Mutating an antibody against a nuclear transport factor 2 family protein

Our target is a nuclear transport factor 2 family protein from an unclassified Nonomuraea: MTKDNNTDNKAIVQRALTELVGTGDVDALAPLLSDDFRHHRPGAAASTKAEWLGAVRAALVPLAGMRVEIDHVLADGDHVVMHSRRQAPDGGPEIVVVDIWRLDGGRIAEAWEVIEPVSQAATNLTWWAAPVR

Our starting antibody Fv, numbered sequentially along each chain: VH: EVQLVESGGGLVQPKGSLKLSCAASGFTFSDYWMNWVRQAPGKGLEWVARIETKLFDYATYYADSVKDRFTISRDDSQSMLYLQMNNLKTEDTAMYYCVRHGFNWENNRFRFNPNYWGQGTLVTVSA VL: DIQMTQSTSSLSASLGDRVTISCRASQDILNRLNWYQQKPDGTVKVLIYYADQLHSGVPSRFSGSGSGTDYSLTISNLEQEDIATYFCQQFLGRHSTFGGGTKLEIK

This is the structural model for those sequences.
């Protein structure tokens, strides 16, 4: 039961990513999400399904040809964690991304995304340094 | 080196049947969506069918002009793509190309790749 | 299905010219567009994928541009080997369609 559910949940996430970065078919992505889907980013209010799909549609042009490498896909219960590296084409910017997906009834119900731009990683390490005024 | 070699074309009468094959080598066939594309003499290119990978439950899609008459299939263990063509019409006369889709999942890696085309096999449907 | 229109079916140009071939989609295809070259012997090769990405080994005199519904292939410094028919293809979603092709001749 749990092993079969984890395998199914991972496949749903991979199919969603294929619609996002491969086909670009937002209409095919939408039914993979629950009606009450919420998307979270640090420092922002949660996006509704409609708001998030609108943002995805706007982003699909600059993301065309983006390379995606998934370093880890982990499933536990109804959550899937995807740790990936993504790079814009032609030697463009690279980011490290962690996406956490919550599945409910075979649909993606909630998502959290953390993005670390590689170009800013060293600057971000200064978080632990004493404040300088 | 990526290679796609089509075979099975020939002369067939209307309402007849023919099965095309495409032998693939030089890449991991089971990781790629595969397509058939055709070109009637003196005409443009027409997409015919697609079959997806195991991750997508081998889903199939067809152009309206061939739906219910043509069946796309694959054998991942032999790296073979097939097109079963039934109830053939003179309008099905064309060069048929085997085409590798322009992206795939390789394990946990999503990759964009150029489409790759075979040289084609000719199907002629005439009395 | 999404209709792809190449309004120019045939072009004549001189060696060294800059040529632009247009392709229009019946709806926004989100840069899901490829450009192909078909040589007179029937051989088909991809030139540009995702609207503006040059395939490895394709000469840099080829470039793609556009977004939304309007896309273009540009060939600068036209050479004899560029005699071919050029097709656009959309691959948004489940069904793919091709433009009617533009035949390029050199005078």

Every structure and every verdict on binding here is a computer prediction, not a measurement.

We begin with VL G93R, in CDR-L3, where the glycine just grazes target T23 and D25. Predicted binding is essentially unchanged, so the starting design remains our baseline. The arginine forms a salt bridge with target D25, but VH R109 loses its bridge to target E69, and the two may cancel.

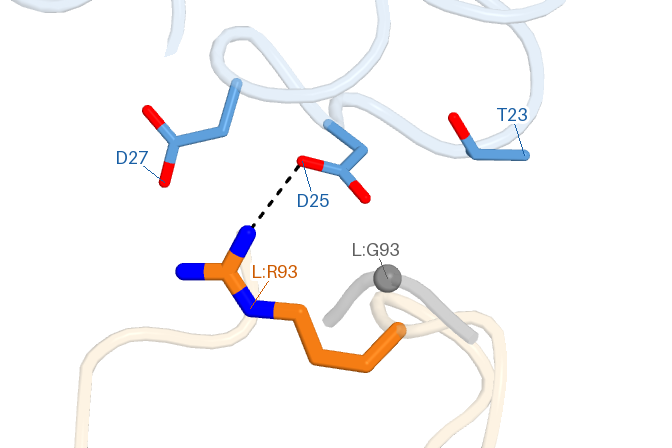
VL G93R beside target T23, D25 and D27, with the old side chain gray, the new one orange and the target's residues blue. Throughout, dashed lines are the polar contacts of just the one model drawn; the discussion ignores those that don't recur across predictions.

Next comes VH W105L, in CDR-H3. The tryptophan rests against target Q14, L17 and I70 and hydrogen-bonds to T18. The mutant scores far below the baseline, and we set it aside. The model cannot place it with confidence. Leucine probably lacks the breadth to reach from helix to strand, and its side chain offers no hydrogen bond.

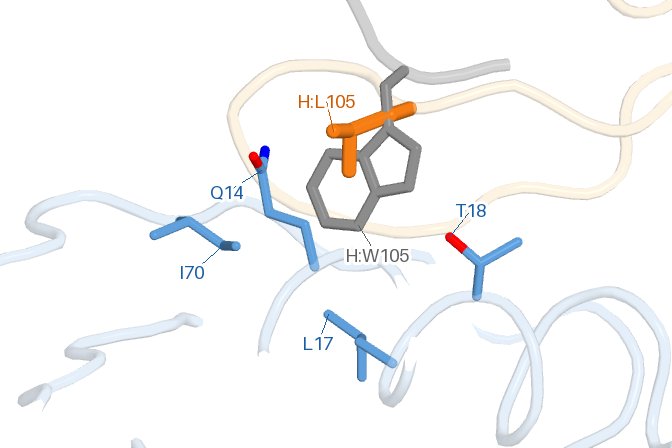
VH W105L laid onto the baseline pose, with target Q14, L17, T18 and I70.

Further along that loop is VH F110I. This phenylalanine covers target T18, V21 and G22, while its backbone hydrogen-bonds to that of target V68. The mutation is predicted to destabilize the complex severely and is dropped. No reliable pose emerges. Isoleucine is hydrophobic too, so the site seems to need the reach and flat face of the ring.

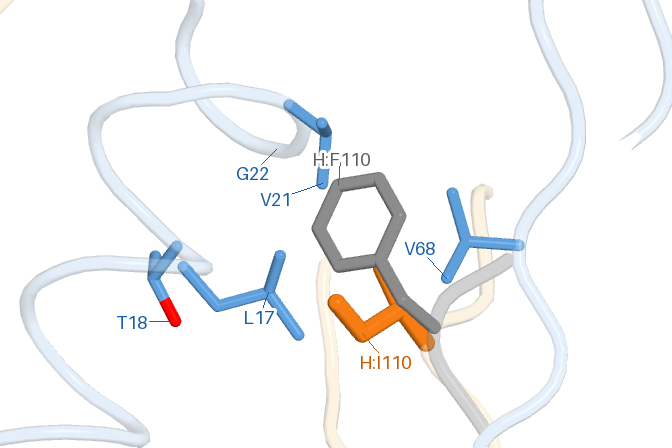
VH F110I with target L17, T18, V21, G22 and V68.

In CDR-H2, VH F56Y adds a hydroxyl to a ring lying against target R15 and T18. It ranks worse, so phenylalanine stays. The tyrosine keeps both contacts and gains a hydrogen bond to T18, but neighboring VH D57 loses its salt bridge to target R15. The new bond may not repay that loss.

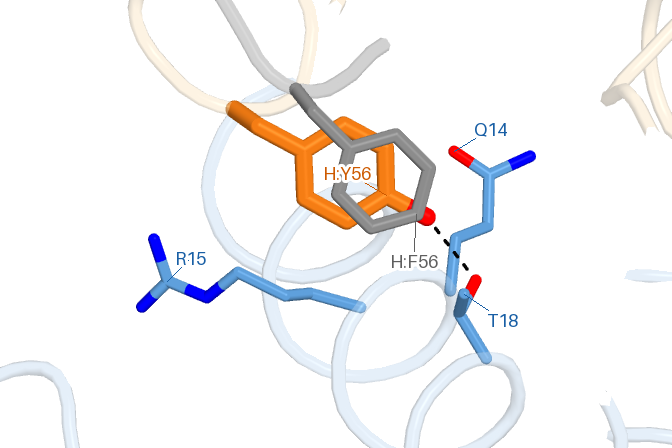
VH F56Y with target Q14, R15 and T18.

VL Y50F makes the opposite exchange, on a CDR-L2 tyrosine that sits against target A64. Predicted binding is improved, and this becomes the baseline. The ring now touches target G65 too, and VL R32 settles against target L60. Target R15 trades its bonds with VH L55 and D57 for a salt bridge with VH E52, while VL R32 loses a hydrogen bond to target V21. Plausibly, a nonpolar ring better suits this alanine-glycine stretch, though the wider rearrangement blurs the cause.

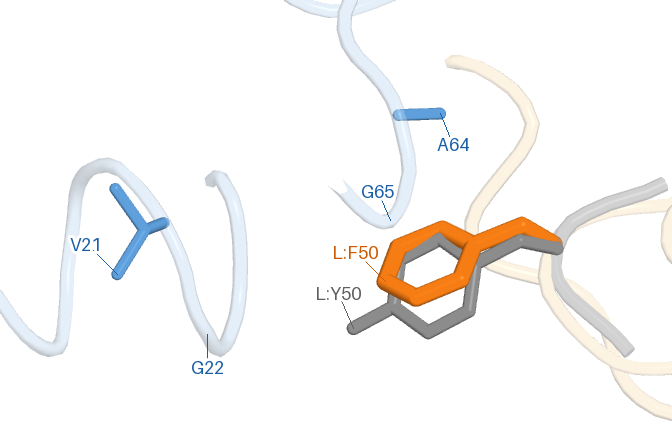
VL Y50F with target V21, G22, A64 and G65.

Now take VL R94Y, in CDR-L3, where the arginine only brushes target D25. This design is much less likely to bind, by the model, and we keep the arginine. Tyrosine skims target R15, E19, D25 and A28 without engaging any firmly. Removing a positive charge near acidic residues may be costly, but the contacts hardly explain so large a fall.

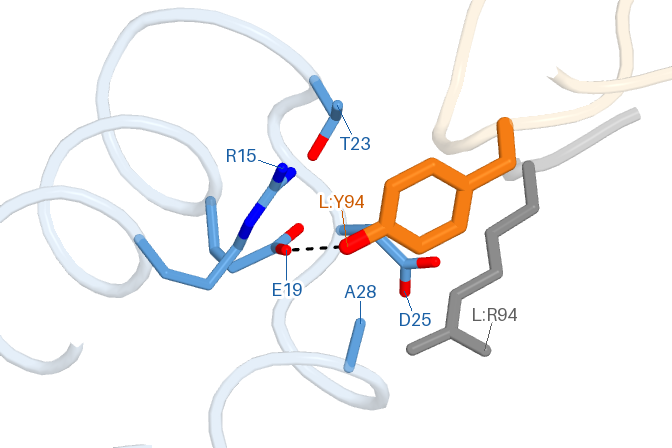
VL R94Y with target R15, E19, T23, D25 and A28.

The next step combines VH F112I with VL Q53R/G93R. VH F112 lies against target G22 and G65, VL Q53 touches target P89 and hydrogen-bonds to the backbone of A64, and VL G93 grazes target D25. The combination is predicted to stabilize the complex, and all three mutations enter the baseline. VH I112 has only a light contact with target V21, as VL R93 does with D25. VL R53 hydrogen-bonds to the backbone of target M66 and lies along R67, despite their shared charge. Its long side chain may suit that exposed backbone, but we cannot credit any one mutation.

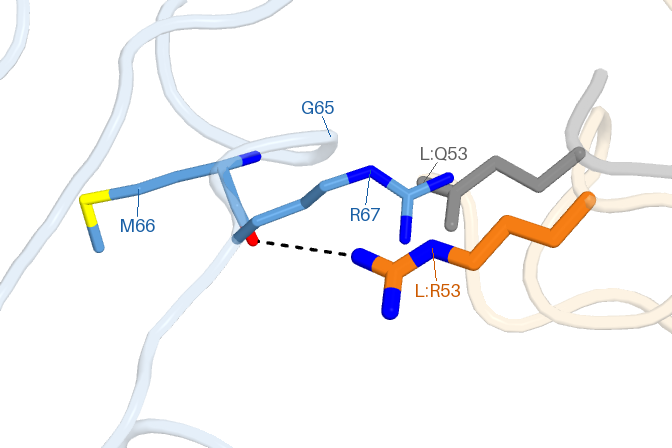
VL Q53R with target G65, M66 and R67, the old binder laid onto the new pose.

We turn to VH W33Y/F56G/N108I. VH W33 rests on target T18 and T23, and VH F56 on R15 and T18. VH N108 hydrogen-bonds to target K10 and the backbone of V73, which it also sits against. Predicted binding is sharply reduced, and none of these is kept. The model finds no trustworthy arrangement. Shrinking one aromatic, deleting another and removing a polar amide could each do harm, and this step cannot separate them.

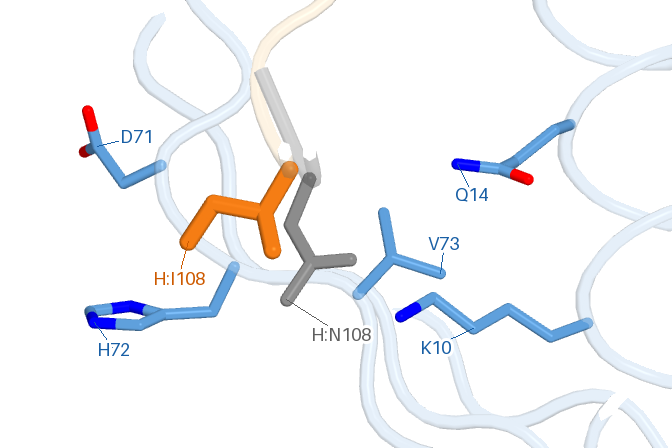
VH N108I laid onto the baseline pose, with target K10, Q14, D71, H72 and V73.

With VL F50L we revisit a ring that now only skims target V21, G22 and A64. The mutant ranks far worse and is discarded. Leucine does contact target A64, but the pose shifts, and VH W33 and W105 lose target T23 and V73 respectively. Since tyrosine and phenylalanine both fare better here, a ring may help seat the antibody even when its direct contacts are light.

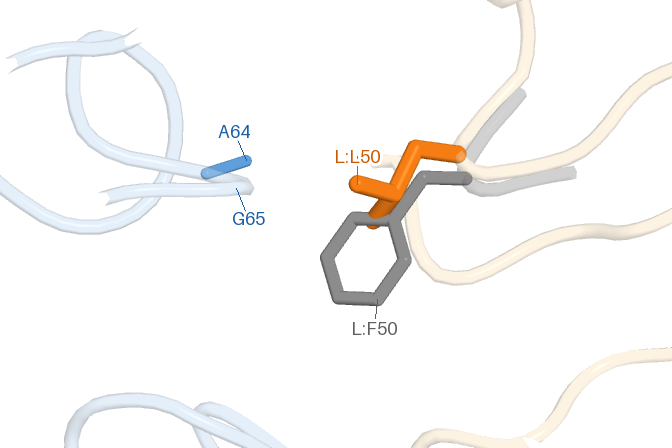
VL F50L with target A64 and G65, the old binder laid onto the new pose.

VH F110E puts an acid in place of the ring covering target T18, V21, G22 and, in this baseline, I70. It scores far below the baseline, so we leave it behind. As with isoleucine, there is no dependable pose. Both substitutions remove the ring, and glutamate probably pays an extra price for burying a charge against a largely nonpolar surface.

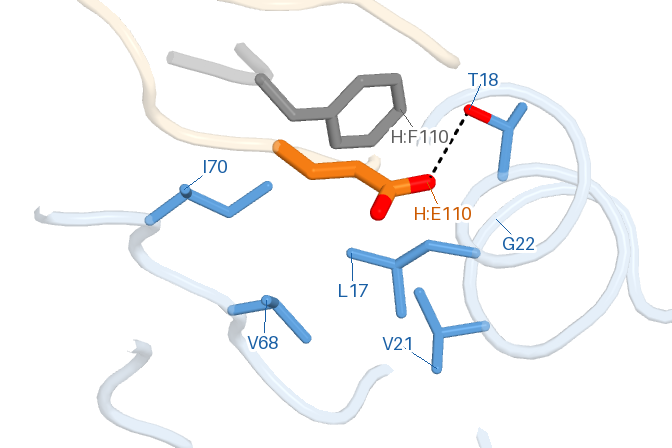
VH F110E with target L17, T18, V21, G22, V68 and I70.

Then we have VH W105F. The tryptophan currently spans target Q14, L17, I70 and V73 and hydrogen-bonds to T18. Predicted binding is reduced, and tryptophan stays. Phenylalanine manages only a glancing contact with target T18, and VH N108 lets go of target V73. Aromatic character alone appears insufficient, which points to the size of the indole and its NH donor.

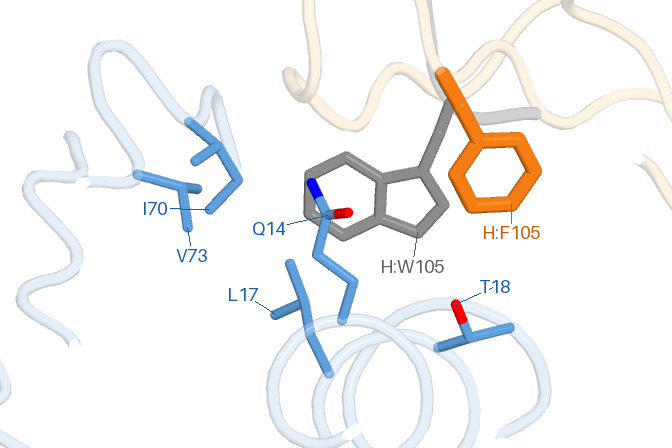
VH W105F with target Q14, L17, T18, I70 and V73.

VH W105H/N107S/R109H changes that same tryptophan, an asparagine that brushes target Q14, and an arginine close to the like-charged target R85. The model finds this design much less likely to bind, and the baseline stands. The pose moves, VH H109 rests on target E69, and neither H105 nor S107 holds a lasting contact. Losing the tryptophan is a likely contributor, given the single mutations, though the other two may share the blame.

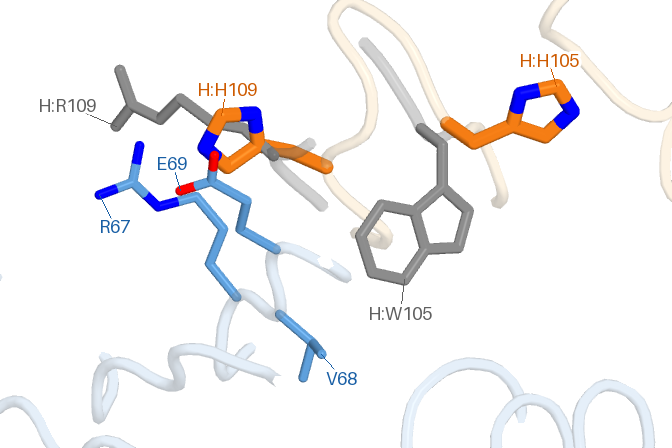
VH W105H/R109H with target R67, V68 and E69, the old binder laid onto the new pose.

Consider VH H101F, at a CDR-H3 histidine with no persistent target contact. It ranks better and becomes the baseline. Phenylalanine makes no lasting contact either, yet salt bridges appear from VH D57 to target R15 and from VL R94 to target D25. Some packing is lost, including VH W105 on target V73 and VH F110 on I70. The effect is presumably indirect, perhaps through the shape of the loop.

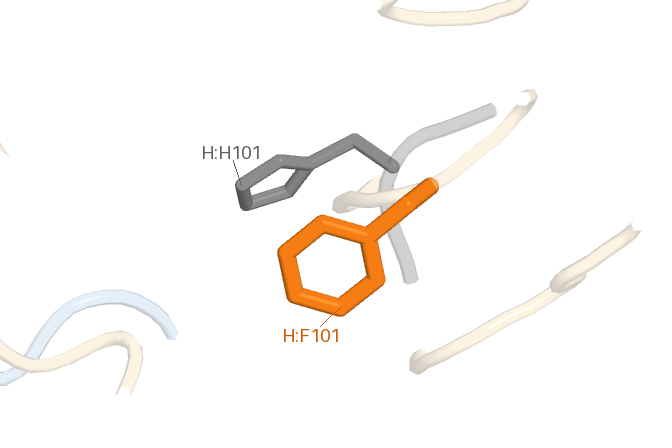
VH H101F, with no target residue near enough to be drawn.

Back on the light chain, we try VL L30M/F50L/R53K. VL L30 sits against target L60 and V61, and VL F50 skims V21, G22 and A64. VL R53 lies along target R67 and hydrogen-bonds to the backbone of G65 and M66. Together they are predicted to destabilize the complex strongly, and we keep none. VL M30 merely grazes target V21, T23 and G24, while VL L50 and K53 have no stable partners. F50L was costly alone and could account for much of this, so the other two remain unresolved.

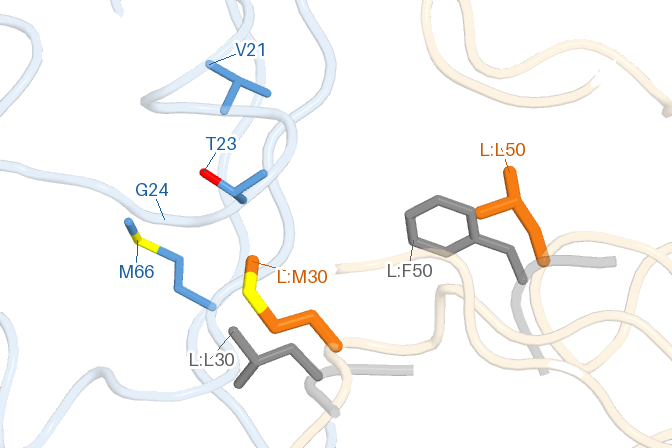
VL L30M/F50L with target V21, T23, G24 and M66, the old binder laid onto the new pose.

The best design overall therefore carries VH H101F/F112I and VL Y50F/Q53R/G93R. It ranks far better than the start, and the model is confident in its interface.

Its sequence is: VH: EVQLVESGGGLVQPKGSLKLSCAASGFTFSDYWMNWVRQAPGKGLEWVARIETKLFDYATYYADSVKDRFTISRDDSQSMLYLQMNNLKTEDTAMYYCVRFGFNWENNRFRINPNYWGQGTLVTVSA VL: DIQMTQSTSSLSASLGDRVTISCRASQDILNRLNWYQQKPDGTVKVLIYFADRLHSGVPSRFSGSGSGTDYSLTISNLEQEDIATYFCQQFLRRHSTFGGGTKLEIK

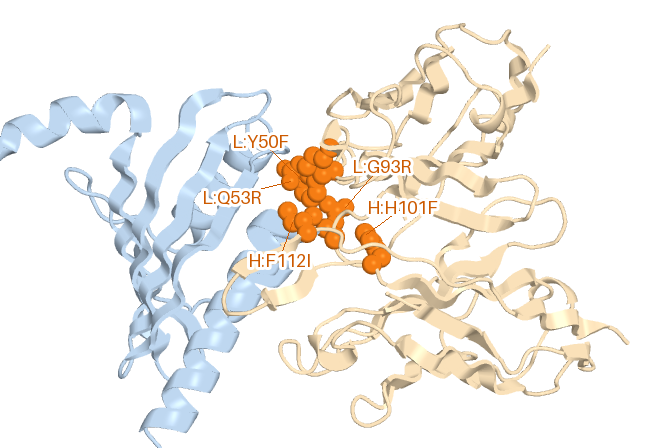
The whole final complex, with the target pale blue, the binder pale orange and the side chains that differ from the start as orange spheres.

So what does this target want? Above all, the predictions favor aromatic cover for the helix around target T18, with tryptophan at VH 105 reaching across to target I70 and phenylalanine at VH 110 against T18 and V21. VH W33, F56 and F103 surround the same patch, and position 56 prefers phenylalanine to tyrosine. Phenylalanine is also favored at VL 50 and, apparently indirectly, at VH 101.

Around that core, the modelled interface pairs VH D57 with target R15, VH R109 and R111 with target E69, and VL R94 with target D25. VH N108 and VL R32 and R53 hydrogen-bond to the target's backbone, and VL L30 covers target L60 and V61. Of these positions, only VL 94 is tested alone, and it favors arginine over tyrosine. The predictions argue against smaller side chains at VH 105, isoleucine or an acid at VH 110, and leucine at VL 50, and against judging a mutation by one new bond without asking what is lost elsewhere.